# Substitutions in a nanobody against an elongation factor EFG domain-containing protein

The target was an elongation factor EFG domain-containing protein: MVSACVSRCMLKALKLAGGQLLEPLMSLEITLGEEHLSPVLADLAQRRGAIHDVQTRHDNKVVLASVPLAEMMGYSTVLRTLTSGNGTFSLQLSSYEAMSSQDQNTLLRKMGGLA

The starting nanobody, numbered sequentially, was: QVQLVESGGGLVQAGGSLRLSCAASGSISRIINYGWYRQAPGKQRDFLAVILLSGSPYYADSVKGRFTISRDNAKNTAYLQMNSLKVEDTAVYYCAALLNNPRYNTYWGQGTQVTVSS

Structure prediction before any mutation:
């Protein structure tokens, strides 16, 4: 669904509820060859990714996961590298999750002109 | 606060077996995934196995058939049974757990050394 918009869309997709920043939690579906499963799963663990299922469809594996949108910045390039160009993914919004104060401050630094 | 502590590592001869444990403690809600990873000196951390809340396991090709991941949800503990160990299995082994507490986050253990001698 959304493959190229992750980094620029993250800030616009943030939601305010009761004065609290909320970050989108995304449903992630990755289709890849089995030989790439190990590096992709290792990478997802570092992205706060919850793995819900790993399915086999024909000769491919399909990984179903939930990952915060913030962790998906630049993911199409990373996935292409990890899978030698043979992996694809789709994202759908699942829910919103409260950000910690530290995560909010980190995001605000990236948005703001403190650099 | 959640802590993971790995145990069961040590020195073993090639062909031998070890069983690693990963005990989670602290303010634990429901652990969604446990995973086992390893890192040899100078190399990237490699995925070995993951076990889902359902009990369904998935393995890296390099260890399929030799390693078995399991979990005991009552004890908040995961295990890695390692059989037919090879010298190339020598590494620091790490446990990871993903929880939603209060948001999705991956917690890592400190690691336990496994050394396989020829």
């Amino acid at each position: 669904m959304v493959s190229a918009c992750v980094s620029r869309c993250m800030l616009k997709a943030l939601k305010l509820a009761g004065g609290q920043l909320l970050e989108p939690l995304m449903s992630l579906e990755i289709t890849l060859g089995e030989e790439h499963l190990s590096p992709v799963l290792a990478d997802l663990a570092q992205r706060r990714g919850a793995i819900h299922d790993v399915q086999t469809r024909h000769d491919n594996k399909v990984v179903l996961a939930s990952v915060p949108l913030a962790e998906m910045m630049g993911y199409s390039t990373v996935l292409r590298t990890l899978t030698s160009g043979n992996g694809t993914f789709s994202l759908q919004l699942s829910s919103y999750e409260a950000m910690s104060s530290q995560d909010q401050n980190t995001l605000l630094r990236k948005m703001g002109g403190l650099a | 606060q959640v802590q993971l502590v790995e145990s069961g590592g040590g020195l073993v001869q090639a062909g031998g077996s070890l069983r690693l444990s990963c005990a989670a403690s602290g303010s634990i809600s429901r652990i969604i995934n446990y995973g086992w990873y390893r890192q040899a000196p100078g190399k990237q951390r490699d995925f070995l196995a993951v076990i889902l809340l359902s009990g369904s396991p998935y393995y890296a090709d390099s260890v399929k058939g030799r390693f078995t991941i399991s979990r005991d949800n009552a004890k908040n503990t995961a295990y890695l049974q390692m059989n037919s160990l090879k010298v190339e299995d020598t590494a620091v082994y790490y446990c990871a757990a993903l929880l939603n507490n209060p948001r999705y986050n991956t917690y890592w253990g400190q690691g336990t050394q496994v050394t396989v001698s020829s």

All structures and all gains, losses and neutral effects below were computed, not measured.

## Design 1: N33F, L52Q, P102N and R103D

Binder Asn33 hydrogen-bonded to the backbone of target Ile51, Leu52 grazed that strand, Pro102 lacked steady contact, and Arg103 lay against target Glu97. Together, the substitutions were predicted to be detrimental to binding. No reliable pose emerged to explain why, and the starting nanobody remained the parent sequence.

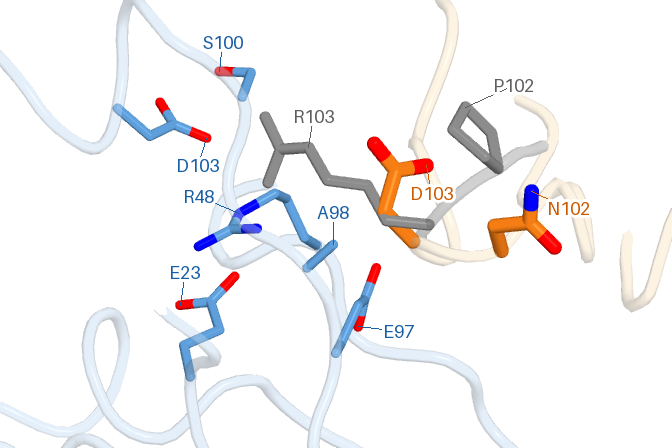
R103D and P102N overlaid on the parent pose near target Glu97 and Ala98, with old side chains gray, new ones orange and target residues blue. The close-ups each come from a single predicted structure, whose polar contacts are dashed; the text counts only contacts that most of the models share.

## Design 2: P102R

Pro102, in the binder's CDR3 loop, had no steady partner. The model indicated that P102R greatly strengthened the interface, and it entered the parent sequence. Arg102 formed a backbone-to-backbone hydrogen bond with target Ala98, perhaps because removing proline's ring freed the main chain.

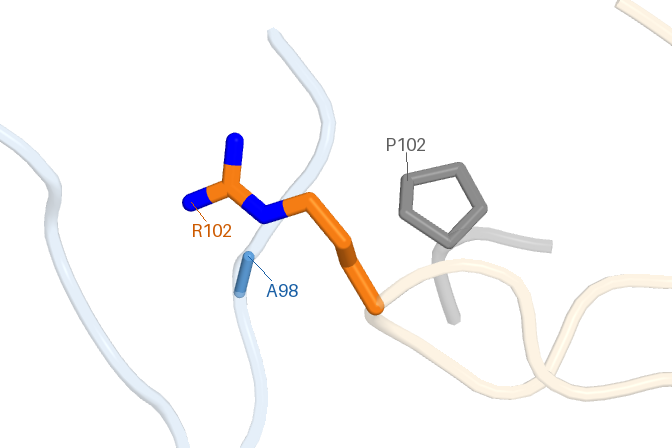
P102R beside target Ala98.

## Design 3: N100G, Y104P and N105K

Binder Tyr104 rested on target Leu25, Ala50 and Ser66, its backbone hydrogen-bonded to Glu97. Asn100 and Asn105 only brushed the target. As modeled, the substitutions appeared to impair binding severely and were discarded. The pose shifted, and Pro104 met target His52 instead. Proline cannot donate a backbone hydrogen bond, which may have contributed.

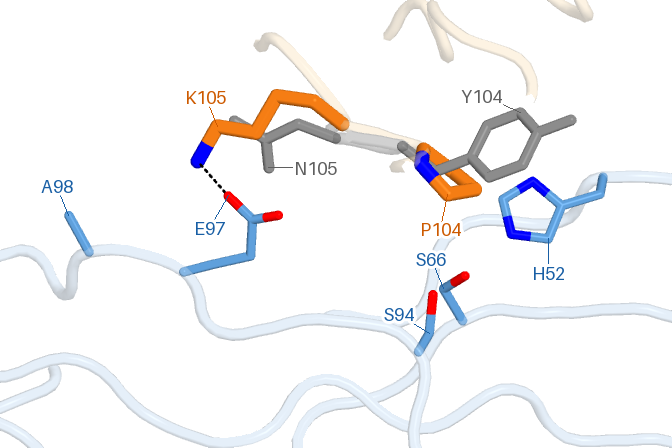
Y104P and N105K near target His52 and Glu97, with the parent overlaid on the new pose.

## Design 4: L98N

Leu98 in CDR3 covered target Arg48, Gly49 and Ala50. The L98N variant was predicted to bind much less strongly and was dropped. In a shifted pose, Asn98 reached only Ala50, and binder Asn33 lost its packing against target Ile51. An amide may have been costly to bury here without a hydrogen-bond partner.

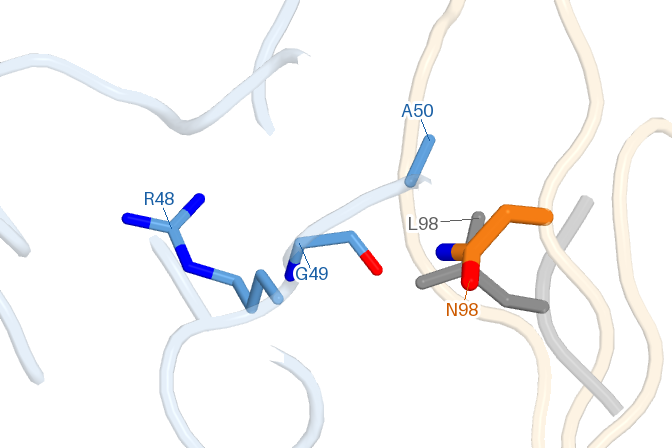
L98N beside target Arg48, Gly49 and Ala50.

## Design 5: Y104R

This design changed only binder Tyr104, which lay on target Leu25, Ala50 and Ser66. Relative to the parent sequence, Y104R sharply lowered predicted affinity, so tyrosine stayed. Arg104 touched target Leu25 and Pro68 and formed a salt bridge with Glu97, but lost the backbone hydrogen bond. The charge pair apparently could not replace that bond and the original packing.

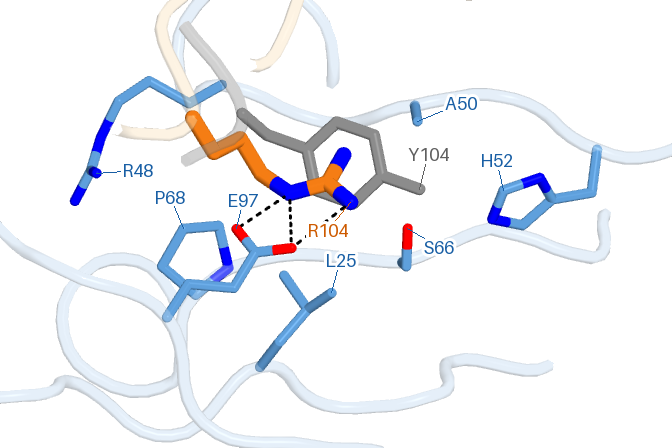
Y104R among target Leu25, Ala50, Ser66, Pro68 and Glu97.

## Design 6: R102S

Binder Arg102 paired its backbone with that of target Ala98. In this binder, R102S was predicted to be detrimental and was not kept. Ser102 only skimmed target Glu97 and Ala98. Serine offers the same backbone groups, so the arginine side chain probably helped position the loop in this background.

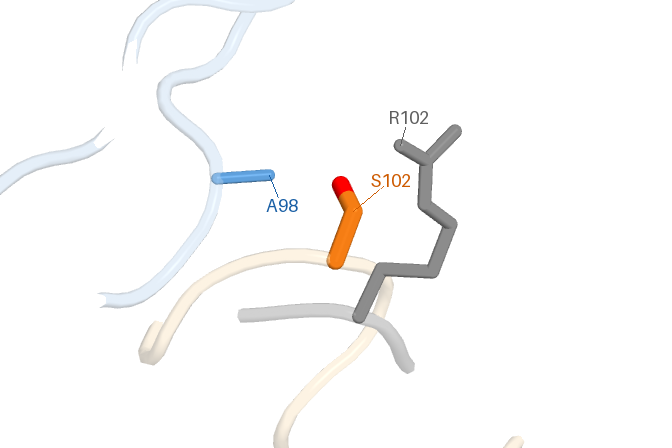
R102S beside target Ala98.

## Design 7: I32L

Ile32 in CDR1 lightly touched target Ala50, Ile51 and His52. According to the model, I32L greatly weakened the interface, and the parent sequence stood. Leu32 grazed only Ala50, a small change in contacts that did not explain so large an effect.

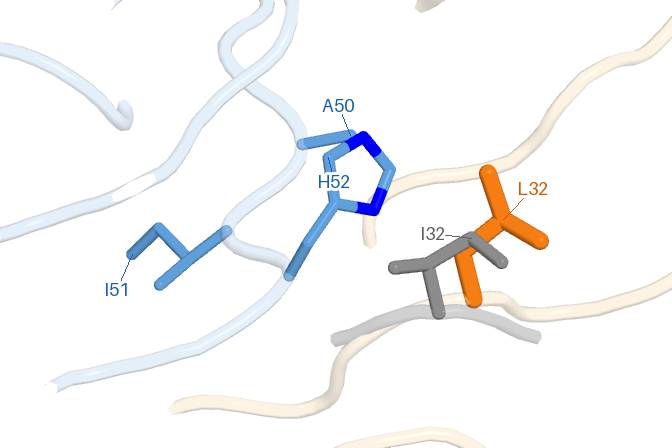
I32L beside target Ala50, Ile51 and His52.

## Design 8: Y59F, L98I, R102P and Y104L

The backbones of binder Tyr59 and Arg102 hydrogen-bonded to target Ser38 and Ala98, respectively, while Leu98 and Tyr104 both met target Ala50. The modeled combination appeared to enhance binding and became the parent sequence.

Phe59 kept its bond, Ile98 touched only Ala50, and Pro102 lost steady contact. Leu104 preserved the tyrosine's interactions and added target Arg48. Binder Asn100 gained a hydrogen bond to target Glu97, and Ile32 and Asn105 settled against target His52 and Arg48. CDR3 may have seated better overall, but no single substitution could be credited.

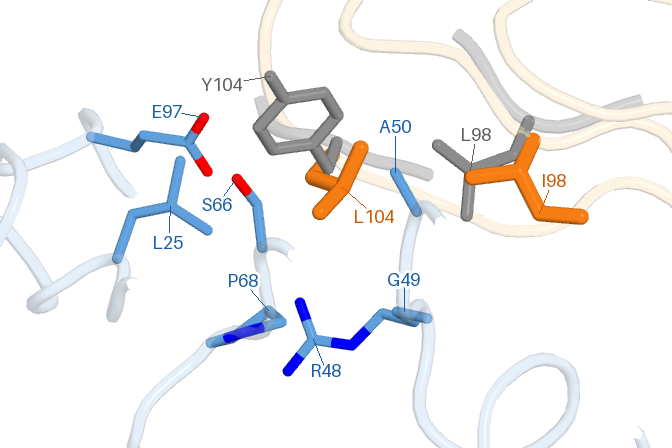
Y104L and L98I among target Leu25, Arg48, Ala50, Ser66 and Glu97.

## Design 9: I98L

Binder Ile98, which contacted target Ala50, reverted to leucine. The I98L variant was expected to bind far less strongly, so isoleucine remained. The model found no dependable pose. Since leucine had served in earlier parents, the preference probably depended on the accompanying substitutions, with β-branched isoleucine perhaps better suiting the altered loop.

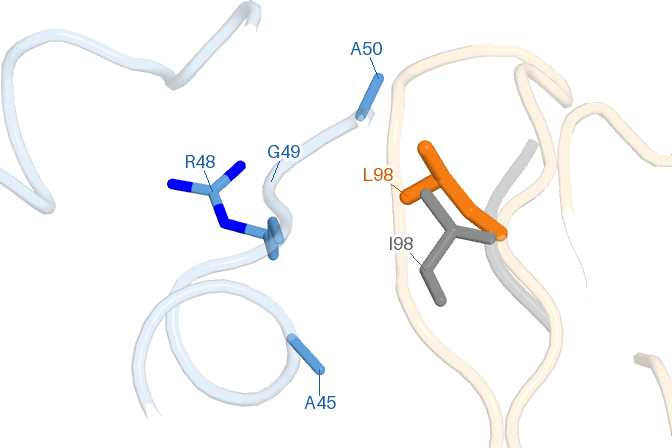
I98L near target Ala45, Arg48, Gly49 and Ala50.

## Design 10: N33H

Asn33 in CDR1 lay against target Ile51 and hydrogen-bonded to its backbone. Compared with the parent sequence, N33H lowered computed affinity and was rejected. His33 kept those interactions and added target Ala50, but binder Leu104 lost target Arg48. The larger ring may have disturbed neighboring packing.

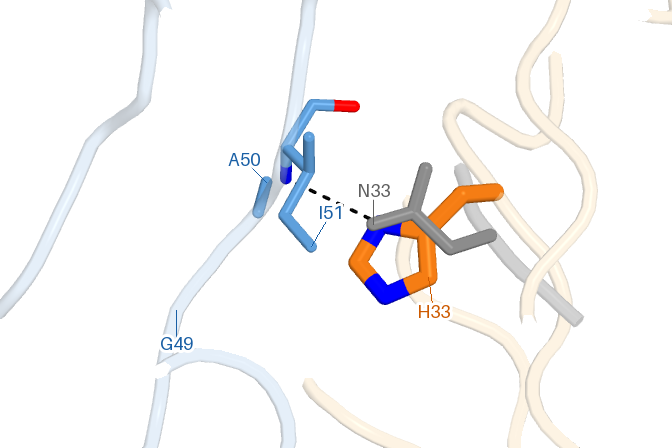
N33H beside target Gly49, Ala50 and Ile51.

## Design 11: I32T, Y58I and I98S

Binder Ile32 touched target Ala50 and His52, Tyr58 in CDR2 covered target Leu37, Leu41 and Val54, and Ile98 met target Ala50. The substitutions were predicted to be roughly neutral for binding and were not adopted.

Thr32 kept only Ala50 and Ile58 only Val54. However, Ser98 added a hydrogen bond to the backbone of target Gly49, and framework Tyr37 and Phe47 gained packing on the target helix. These gains may have offset the losses.

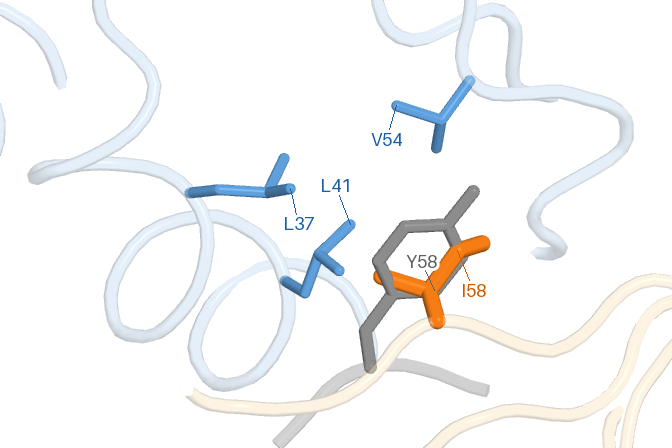
Y58I beside target Leu37, Leu41 and Val54.

## Design 12: I32F, N100K and N105Q

Binder Ile32 contacted target Ala50 and His52, Asn100 hydrogen-bonded to target Glu97, and Asn105 leaned on target Arg48. The model indicated a stronger interface, and this design became the parent sequence.

Phe32 kept the same partners, Lys100 formed a salt bridge with Glu97, and Gln105 made only glancing contact. Binder Ile98 gained target Gly49, while Arg103 gained target Glu23 and Met99. Charge pairing plausibly helped, although its effect was not isolated.

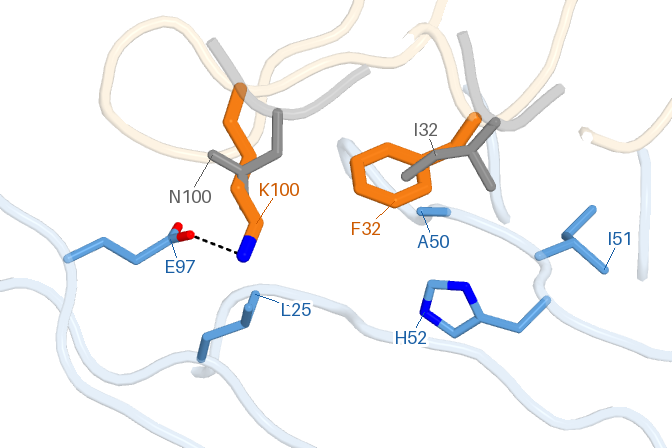
I32F and N100K near target Ala50, His52 and Glu97.

## Design 13: F32M

Binder Phe32 rested against target Ala50 and His52. When modeled, F32M appeared to leave binding essentially unaffected, and phenylalanine was retained. Met32 kept only Ala50, and binder Ile98 lost target Gly49. Neither the aromatic ring nor its His52 contact seemed essential.

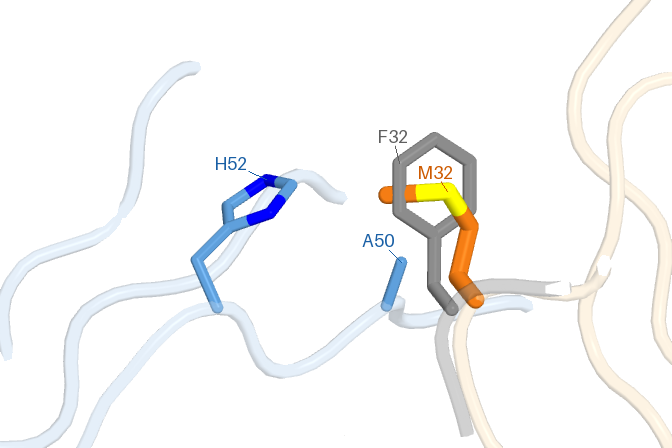
F32M beside target Ala50 and His52.

## Design 14: L52M, Y58H, L104F and T106S

In CDR2, Leu52 touched target Ile51 and Asp53, and Tyr58 covered target Leu37, Leu41 and Val54. In CDR3, Leu104 nestled among target Leu25, Arg48 to Ala50, Ser66 and Pro68, while Thr106 hydrogen-bonded to the backbone of target Ala45. The variant was predicted to bind much less strongly and was discarded.

The nanobody adopted a different pose, with Phe104 on target His52 and Leu64, His58 off target Leu41, and Ser106 lacking the hydrogen bond. Several anchors changed together, so the cause remained unresolved.

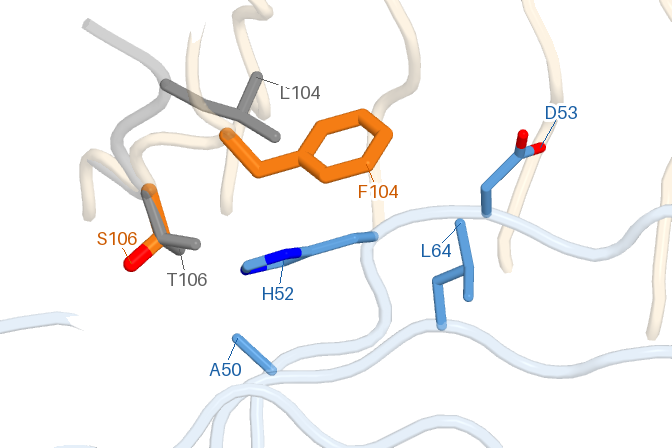
L104F and T106S near target Ala50, His52 and Leu64, with the parent overlaid on the new pose.

## Design 15: N33H, L52Y, F59S and T106F

Binder Asn33, Phe59 and Thr106 hydrogen-bonded to target Ile51, Ser38 and Ala45, respectively, and Leu52 lay on target Ile51 and Asp53. Against the parent sequence, the substitutions greatly lowered predicted affinity and were dropped. No trustworthy pose was obtained. N33H had been unfavorable alone, and Phe106, bulky and lacking a hydroxyl, may have added to the cost.

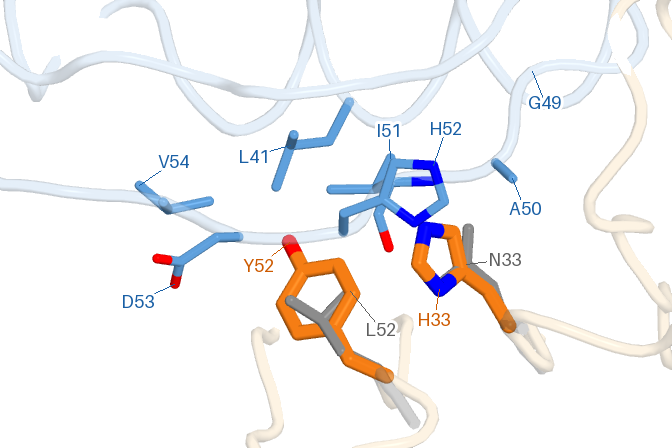
L52Y and N33H overlaid on the parent pose near target Ala50, Ile51 and Asp53.

## Design 16: K100R, L104P and Q105S

Binder Lys100 paired with target Glu97, the Leu104 backbone hydrogen-bonded to target Arg48 and Glu97, and Gln105 brushed the surface. The substitutions were predicted to be highly detrimental to binding and were not kept.

Arg100 moved to target Ala50 and Ser66, losing its salt bridge, and binder Arg103 lost its own with target Glu23. Pro104 retained some packing but no backbone bonds. Proline was again a plausible cause, though never tested alone.

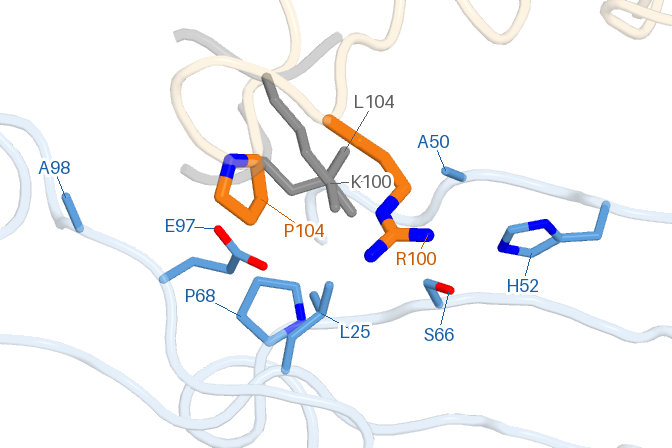
L104P and K100R among target Leu25, Ala50, Ser66, Pro68 and Glu97.

## The final sequence

Design 12 was the best overall and was predicted to bind far better than the starting nanobody. It carried I32F, Y59F, L98I, N100K, Y104L and N105Q: QVQLVESGGGLVQAGGSLRLSCAASGSISRIFNYGWYRQAPGKQRDFLAVILLSGSPYFADSVKGRFTISRDNAKNTAYLQMNSLKVEDTAVYYCAAILKNPRLQTYWGQGTQVTVSS

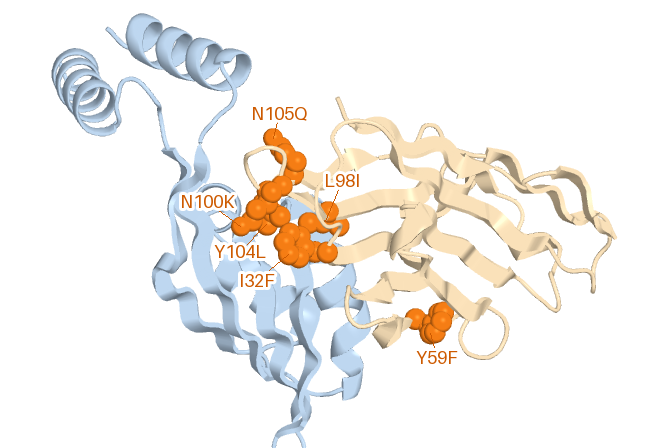
The final complex, with the target pale blue, the binder pale orange and side chains that differ from the start as orange spheres.

## What the target wants from a binder

The predictions favored a CDR3 anchored by nonpolar side chains around target Ala50: isoleucine at binder position 98 and leucine at 104, the latter with its backbone bonded to target Arg48 and Glu97. Positive Lys100 and Arg103 complemented target Glu97, Glu23 and Asp103. Compact polar Asn33 and Thr106 bonded to the target backbone, while Phe47, Leu52 and Tyr58 supplied hydrophobic packing along the helix and adjoining strand.

Binder position 32 accepted phenylalanine or methionine, although leucine fared poorly in an earlier parent. Arginine at 102 helped early but was absent from the best design, so preferences are best read in context.

The predictions argued against histidine at 33, asparagine at 98, leucine at 98 in the remodeled loop, and arginine or, less certainly, proline at 104. A new contact, even a salt bridge, was no guarantee of better predicted binding when existing packing or backbone hydrogen bonds were lost.